Substitutions in a nanobody against a Leptospira MORN repeat protein

The target, a MORN repeat protein from Leptospira: MAYENGDRFDGEFFEDIKHGSGIYHYSNGDVFEGEYQFGYKEGPGVYRYANGDQYIGSYSKGKRQGLGKYIYFDGLILDGYWENNHLQGNAKIVNAKGSLVLEGTWKDSRWIGIAPTSSSTNTVEIPNP

The starting nanobody, numbered sequentially along its chain: EVQLVESGGGLVEAGGSLRLSCVASGLTEGILAMAWFRQVPGQEREFVSHIGWLTGSTYYADSVKGRFTISRDNAKNAMYLQMNELKPDDTAVYYCAARELAGLSGFGPGDYDFWGQGTQVTVSS

In silico complex, binder last:
């Protein structure tokens, strides 16, 4: 299905709503591949950015939720837990060979340090179909 | 508090070179990248170059690729931009920016947390 904004969706529908597996092509060159329920990303998926970054993990109601990996185009891998699109709690960054580069605590995607911290509701804008 | 201070701007003839410096203070261990942007009055800030702070990996806007070189000195918390073969179209205020937010992918102004006050570069014909 092609949209007026230049986006395109190839996948399953239920009653004209994205539902099941699919690939969403954004007009800016980003690509999402994964599961949909009732028009929202839900369950496992891969989001590939036009710049070469990607997110591999789970979604709930269109937002990153649960364990996931954010892979930077330069080979760093951020491995952590996501809540409403934000990295929360303990996470680690490894290089492409798997060696630890940085480990600690994030709150709302912001570095806090080594100590555990409370979750936060601050939002970072992330593309969503 | 993170502070970024640019220096090295000035007036230069077309075809000439300048080297910009950005010195950072208050960066945390969570520093992921630094970048250069530029702005002409009445326009949005334009991405110039990016350097991954942990990896040293570089990325350039097409308009400056081959002429500009970004580099870093992590021990001094400093970033540099070597600008060669300068053109009048490179005239702008140049800004240093830093990123500590995880999981951001863009090279837009909204993808960087901290900003310097800028240094003027003027290229005469």
């Amino acid at each position: 299905m092609a949209y007026e904004n230049g986006d395109r969706f190839d996948g399953e529908f239920f009653e004209d709503i994205k539902h099941g597996s699919g690939i969403y092509h954004y007009s800016n060159g980003d690509v999402f591949e994964g599961e949909y329920q009732f028009g929202y990303k839900e369950g496992p998926g891969v989001y590939r950015y036009a710049n070469g970054d990607q997110y591999i993990g789970s979604y709930s109601k269109g937002k990153r939720q649960g364990l996931g990996k954010y892979i930077y185009f330069d080979g760093l891998i951020l491995d952590g837990y996501w809540e409403n699109n934000h990295l929360q709690g303990n996470a680690k960054i490894v290089n492409a060979k798997g060696s630890l580069v940085l480990e600690g605590t994030w709150k709302d995607s912001r570095w806090i340090g080594i100590a555990p911290t409370s979750s936060s509701t601050n939002t970072v804008e992330i593309p969503n179909p | 508090e993170v502070q970024l201070v640019e220096s090295g701007g000035g007036l230069v003839e077309a075809g000439g070179s300048l080297r910009l410096s950005c010195v950072a203070s208050g960066l945390t261990e969570g520093i992921l990248a630094m970048a250069w942007f530029r702005q002409v009055p009445g326009q949005e800030r334009e991405f110039v170059s990016h350097i991954g702070w942990l990896t040293g990996s570089t990325y350039y806007a097409d308009s400056v690729k081959g002429r500009f070189t970004i580099s870093r000195d992590n021990a001094k918390n400093a970033m540099y931009l070597q600008m060669n073969e300068l053109k009048p179209d490179d005239t702008a205020v140049y800004y240093c920016a830093a990123r500590e937010l995880a999981g951001l992918s863009g090279f837009g102004p909204g993808d960087y947390d901290f900003w310097g006050q800028g240094t003027q570069v003027t290229v005469s014909s």

Every structure and outcome here comes from computation, not from laboratory measurement.

1. Could you tell me whether S to T at position 57 weakens or strengthens the nanobody's grip? Prediction: It strengthens it. This CDR2 residue rests against D74, in a target loop, both before and after. Threonine keeps the hydroxyl and adds a methyl group, which may fit more snugly or steady CDR2, although no new contact explains the gain. The T57 design becomes the current lead.

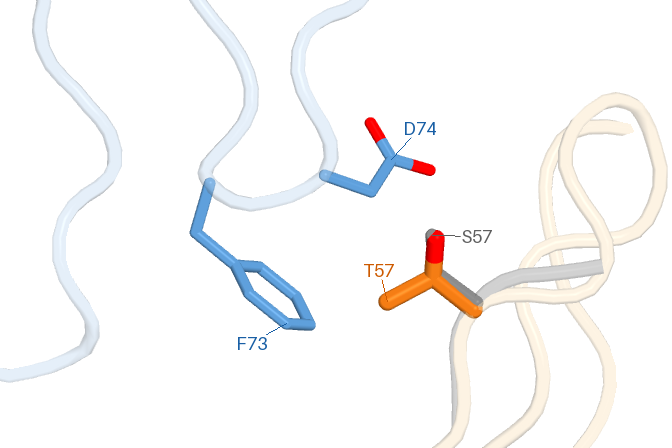
S to T at position 57 beside target F73 and D74, with the old side chain gray, the new one orange and target residues blue, as in all the close-ups. Each close-up shows one of several predicted models, with close polar atoms joined by dashes; the text goes by what most predictions agree on, which may be fewer bonds.

2. Before I order L to D at position 101, does it hurt binding? Prediction: Yes, binding suffers badly. In the current lead, this CDR3 leucine lies against target S109 and R110; with aspartate, the nanobody cannot be placed reliably. An acid beside arginine might look attractive, but the spot probably needs leucine's larger, nonpolar surface. L101 stays.

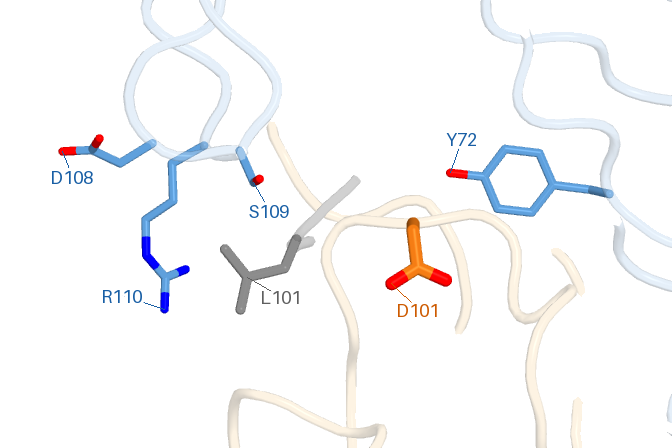
L to D at position 101, with the variant overlaid on the earlier pose, near target Y72, D108, S109 and R110.

3. Does G to R at position 52 tighten or loosen the modelled complex? Prediction: It loosens it considerably. The CDR2 glycine only grazes target D74, whereas arginine forms salt bridges with target D53 and D74 and presses against Y72 and F73. However, binder T55 stops packing against target D74, and binder F107 loses target F73. The long side chain seems to crowd out contacts worth more than those it brings. G52 is kept.

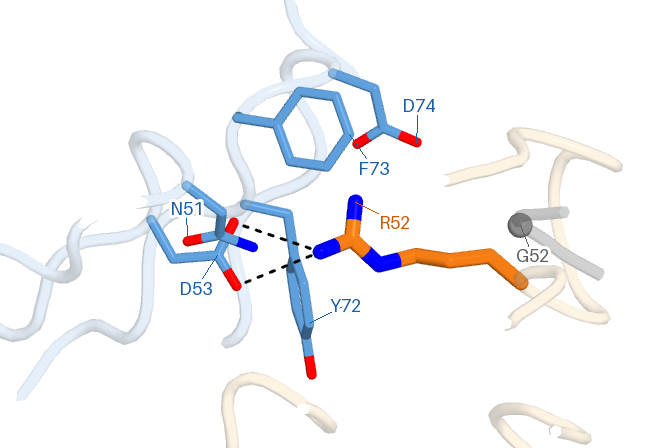
G to R at position 52 among target N51, D53, Y72, F73 and D74.

4. Is T to M at position 28 beneficial, detrimental or neutral? Prediction: Strongly detrimental. This CDR1 threonine sits against target W111, while methionine finds no lasting contact. Methionine often pairs well with aromatic rings, but here the shorter, hydroxyl-bearing side chain apparently fits better. The current lead is unchanged.

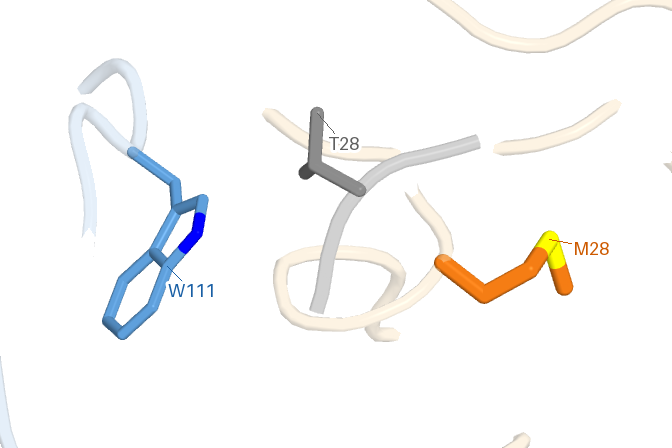
T to M at position 28 beside target W111.

5. Do T to V at position 28 and Y to H at position 59 together weaken or strengthen the grip? Prediction: They weaken it greatly. Binder residue 28 again loses target W111, although neighbouring L27 now reaches that ring. In CDR2, the tyrosine's faint contact with target F73 disappears with histidine. Valine has nearly threonine's shape, so the hydroxyl may matter, but the effects of the two substitutions cannot be separated. Neither is kept.

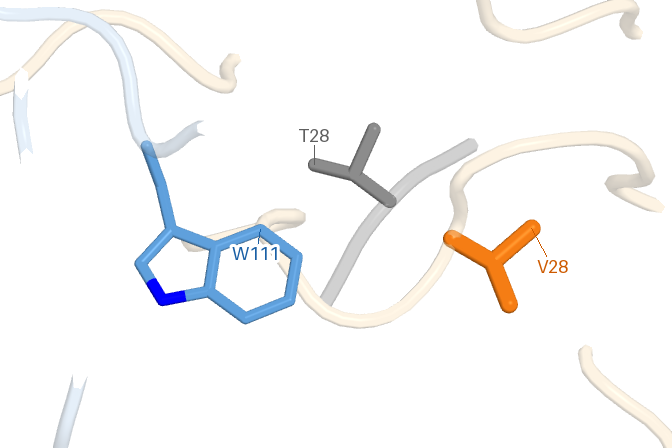
T to V at position 28 beside target W111.

6. If I order T to V at position 55, will binding suffer? Prediction: Yes, severely. This CDR2 threonine hydrogen-bonds to target D74 and nestles against both D74 and L76. Valine preserves the packing, and binder T57 even gains target F73, but the hydrogen bond is gone. Replacing the hydroxyl with a methyl probably leaves the target's carboxylate partly covered and short of a partner. T55 stays.

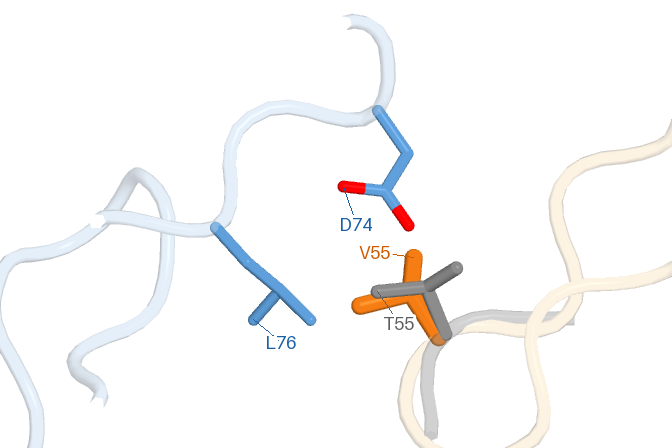
T to V at position 55 beside target D74 and L76.

7. Do G to N at position 30 and G to A at position 52 tighten or loosen the modelled complex? Prediction: They loosen it sharply. Binder G30, in CDR1, brushes target L102 and W111, and binder G52 brushes target D74. With both replaced, no dependable binding arrangement emerges. Either glycine could be supplying space or an unusual backbone bend. Crowding at position 52 would agree with step 3, but this pair cannot establish it. Both glycines remain.

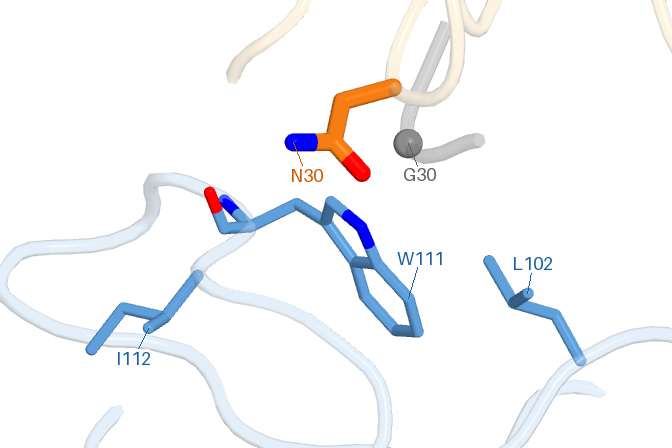
G to N at position 30, with the variant overlaid on the earlier pose, near target L102, W111 and I112.

8. Which label fits L to Y at position 101 with S to H at position 105: beneficial, detrimental or neutral? Prediction: Detrimental, by a wide margin. Tyrosine keeps leucine's contacts with target S109 and R110. Further along CDR3, the serine lies against target Y49 and D53 and hydrogen-bonds to N51 and D53; histidine gives these up and touches target Y72 instead. Losing that polar network is a plausible cause, though the bulkier tyrosine may contribute. The current lead keeps L101 and S105.

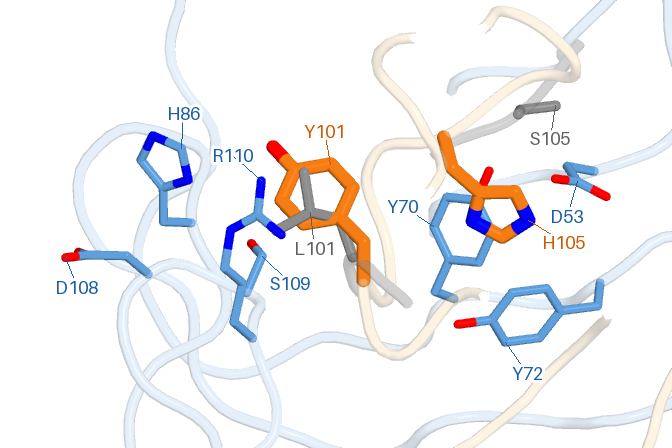
S to H at position 105 and L to Y at position 101, with target D53, Y70, Y72, H86, D108, S109 and R110.

9. Would D to M at position 113 and F to Y at position 114 weaken or strengthen the grip? Prediction: They weaken it markedly. In CDR3, the aspartate's salt bridge to target R110 gives way to simple packing by methionine, while residue 114 only skims R110 in either form. Binder L32 gains target I93 and binder E100 gains target W111, but binder L54 loses target L76 and binder S105 no longer packs against target D53. These mixed changes single out no cause, and the pair is dropped.

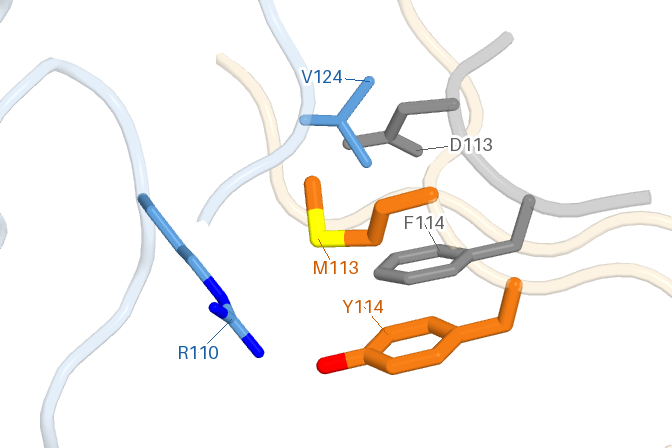
D to M at position 113 and F to Y at position 114, near target R110 and V124.

10. Before E to P at position 29 goes on the order sheet, does it hurt binding? Prediction: No, it helps. The CDR1 glutamate both lies against target W111 and hydrogen-bonds to it. Proline gives up the bond but keeps the packing, and binder D113 adds closer contact with target R110. Proline's ring suits an aromatic surface, and its rigidity may hold CDR1 in a useful shape. The design with T57 and P29 becomes the current lead.

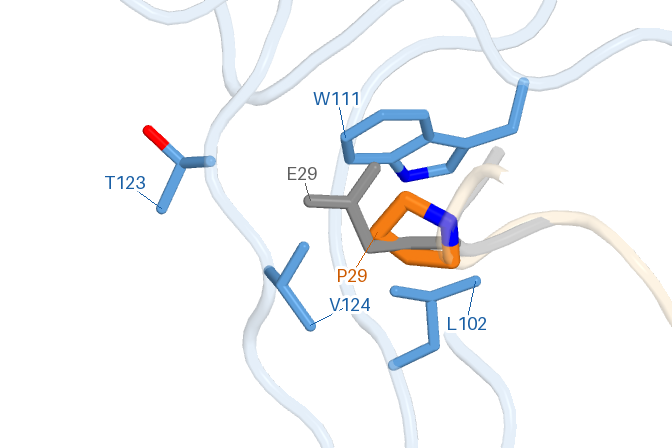
E to P at position 29 near target L102, W111, T123 and V124.

11. Do P to F at position 29 and L to G at position 104 tighten or loosen the modelled complex? Prediction: They loosen it greatly. In the current lead, P29 rests on target W111, and L104 in CDR3 lightly touches target D53, Y70 and Y72. The variant has no trustworthy placement on the target. Both substitutions allow more backbone motion, and phenylalanine also adds bulk, so either could be responsible. Neither is carried forward.

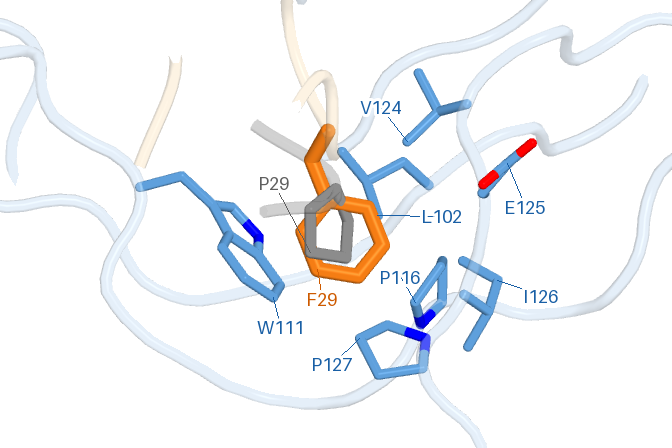
P to F at position 29 near target L102, W111, P116, V124, E125, I126 and P127.

12. Is D to Q at position 113 beneficial, detrimental or neutral? Prediction: Essentially neutral. Glutamine loses the aspartate's salt bridge and packing with target R110 and finds no stable partner. Meanwhile, binder L32 gains target I93, binder H50 and Y59 gain target F73, and binder L54 loses target L76. The salt bridge appears dispensable, perhaps offset by the new packing, so its loss alone is unlikely to explain step 9. The current lead keeps D113.

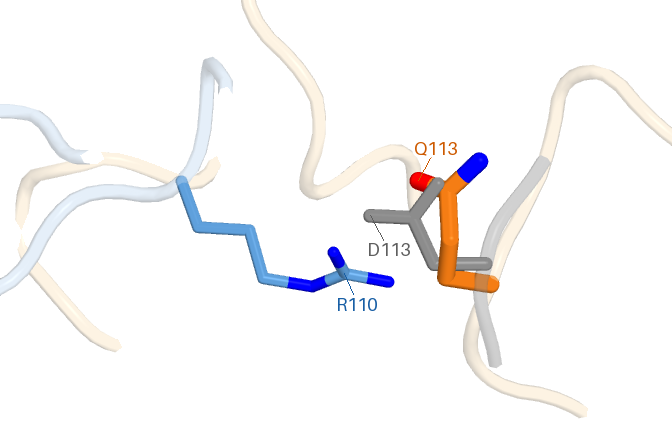
D to Q at position 113 beside target R110.

13. Could you say whether F to K at position 107 weakens or strengthens the grip? Prediction: It weakens it substantially. This CDR3 phenylalanine lies against target N51 and F73, whereas lysine retains only N51. The nanobody shifts, bringing its H50 onto target F73 and ending the packing of its S105 against target D53. A flexible, charged chain is probably a poor replacement for one aromatic ring meeting another. F107 stays.

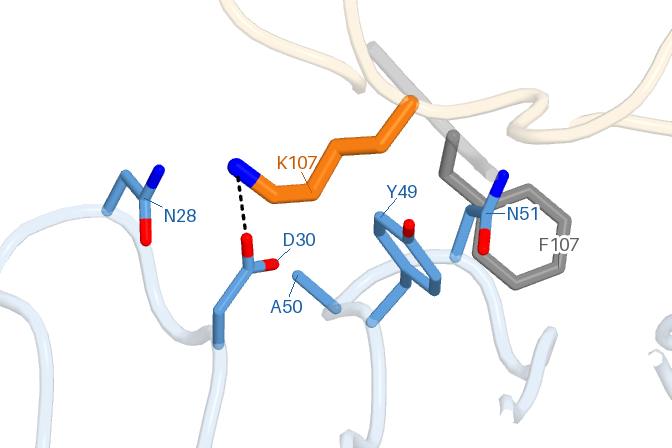
F to K at position 107, with the old binder overlaid on the new pose, near target N28, D30, Y49, A50 and N51.

14. If I order L to I at position 104 with D to Q at position 113, will binding suffer? Prediction: No, it improves. Where leucine made only glancing contacts with target D53, Y70 and Y72, isoleucine hydrogen-bonds through its backbone to Y70. Glutamine again lets go of target R110, with the same changes elsewhere as in step 12. Since Q113 alone is neutral, isoleucine is the likely source of the gain, at least in this pairing; its branching near the backbone may position CDR3 for that bond. Both substitutions join the current lead.

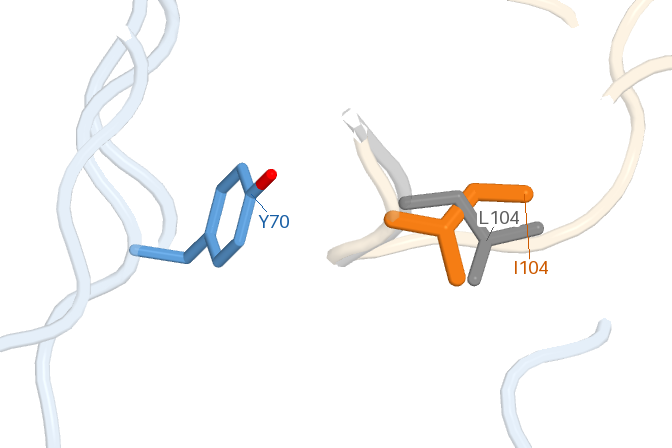
L to I at position 104 beside target Y70.

15. Does P to S at position 29 tighten or loosen the modelled complex? Prediction: It loosens it drastically. In the current lead, this proline lies against both L102 and W111 of the target; with serine, the nanobody's position becomes uncertain. Serine offers neither proline's rigidity nor the carbon surface that proline and the original glutamate can present to W111, which may explain the loss. P29 stays.

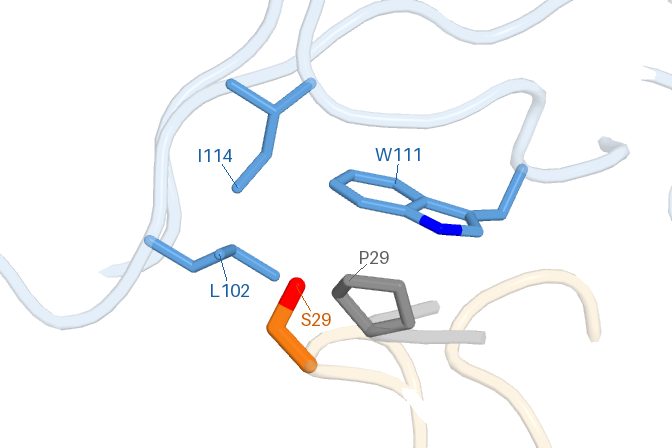
P to S at position 29 near target L102, W111 and I114.

The best design overall is the one from step 14, carrying P29, T57, I104 and Q113. It is predicted to bind far better than the starting nanobody, with a confidently modelled interface.

Its sequence: EVQLVESGGGLVEAGGSLRLSCVASGLTPGILAMAWFRQVPGQEREFVSHIGWLTGTTYYADSVKGRFTISRDNAKNAMYLQMNELKPDDTAVYYCAARELAGISGFGPGDYQFWGQGTQVTVSS

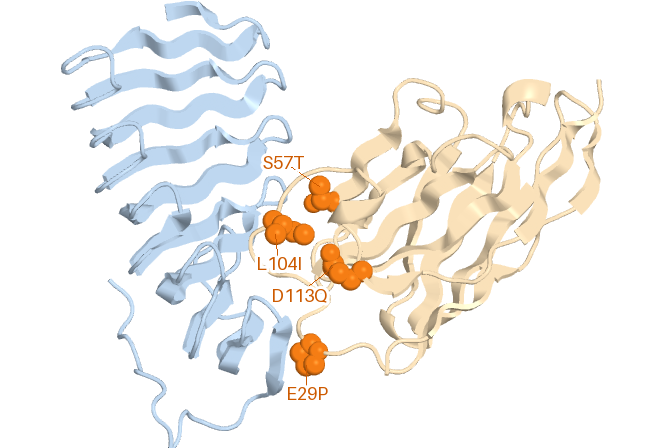
The whole final complex, with the target pale blue, the binder pale orange and side chains that differ from the start shown as orange spheres.

What does this target want from a binder? The predictions favor compact side chains on its exposed aromatic residues, supported by well-placed hydrogen bonds. In CDR1, that means threonine at 28 against target W111 and proline at 29 against target L102 and W111. In CDR2, they favor a hydroxyl at 55 to bond with target D74, threonine at 57 against target F73 and D74, and the space left by glycine at 52.

In CDR3, the favored residues are leucine at 101 against target S109 and R110, isoleucine at 104, and an aromatic ring at 107 against target N51 and F73. A small serine at 105, beside target Y49 and D53, also looks worth keeping, though it is only replaced as part of a pair. The backbone of binder residues 102 to 105 hydrogen-bonds to target S109, R64, Y72 and Y70, so the loop's shape probably matters too. Binder E100 supplies a salt bridge to target R110, while position 113 needs no charge.

The predictions argue against putting a charge in place of the nonpolar residues at 101 or 107, removing the hydroxyl at 55, using methionine at 28 or serine at 29, and forcing a long side chain into 52, even one that makes new salt bridges.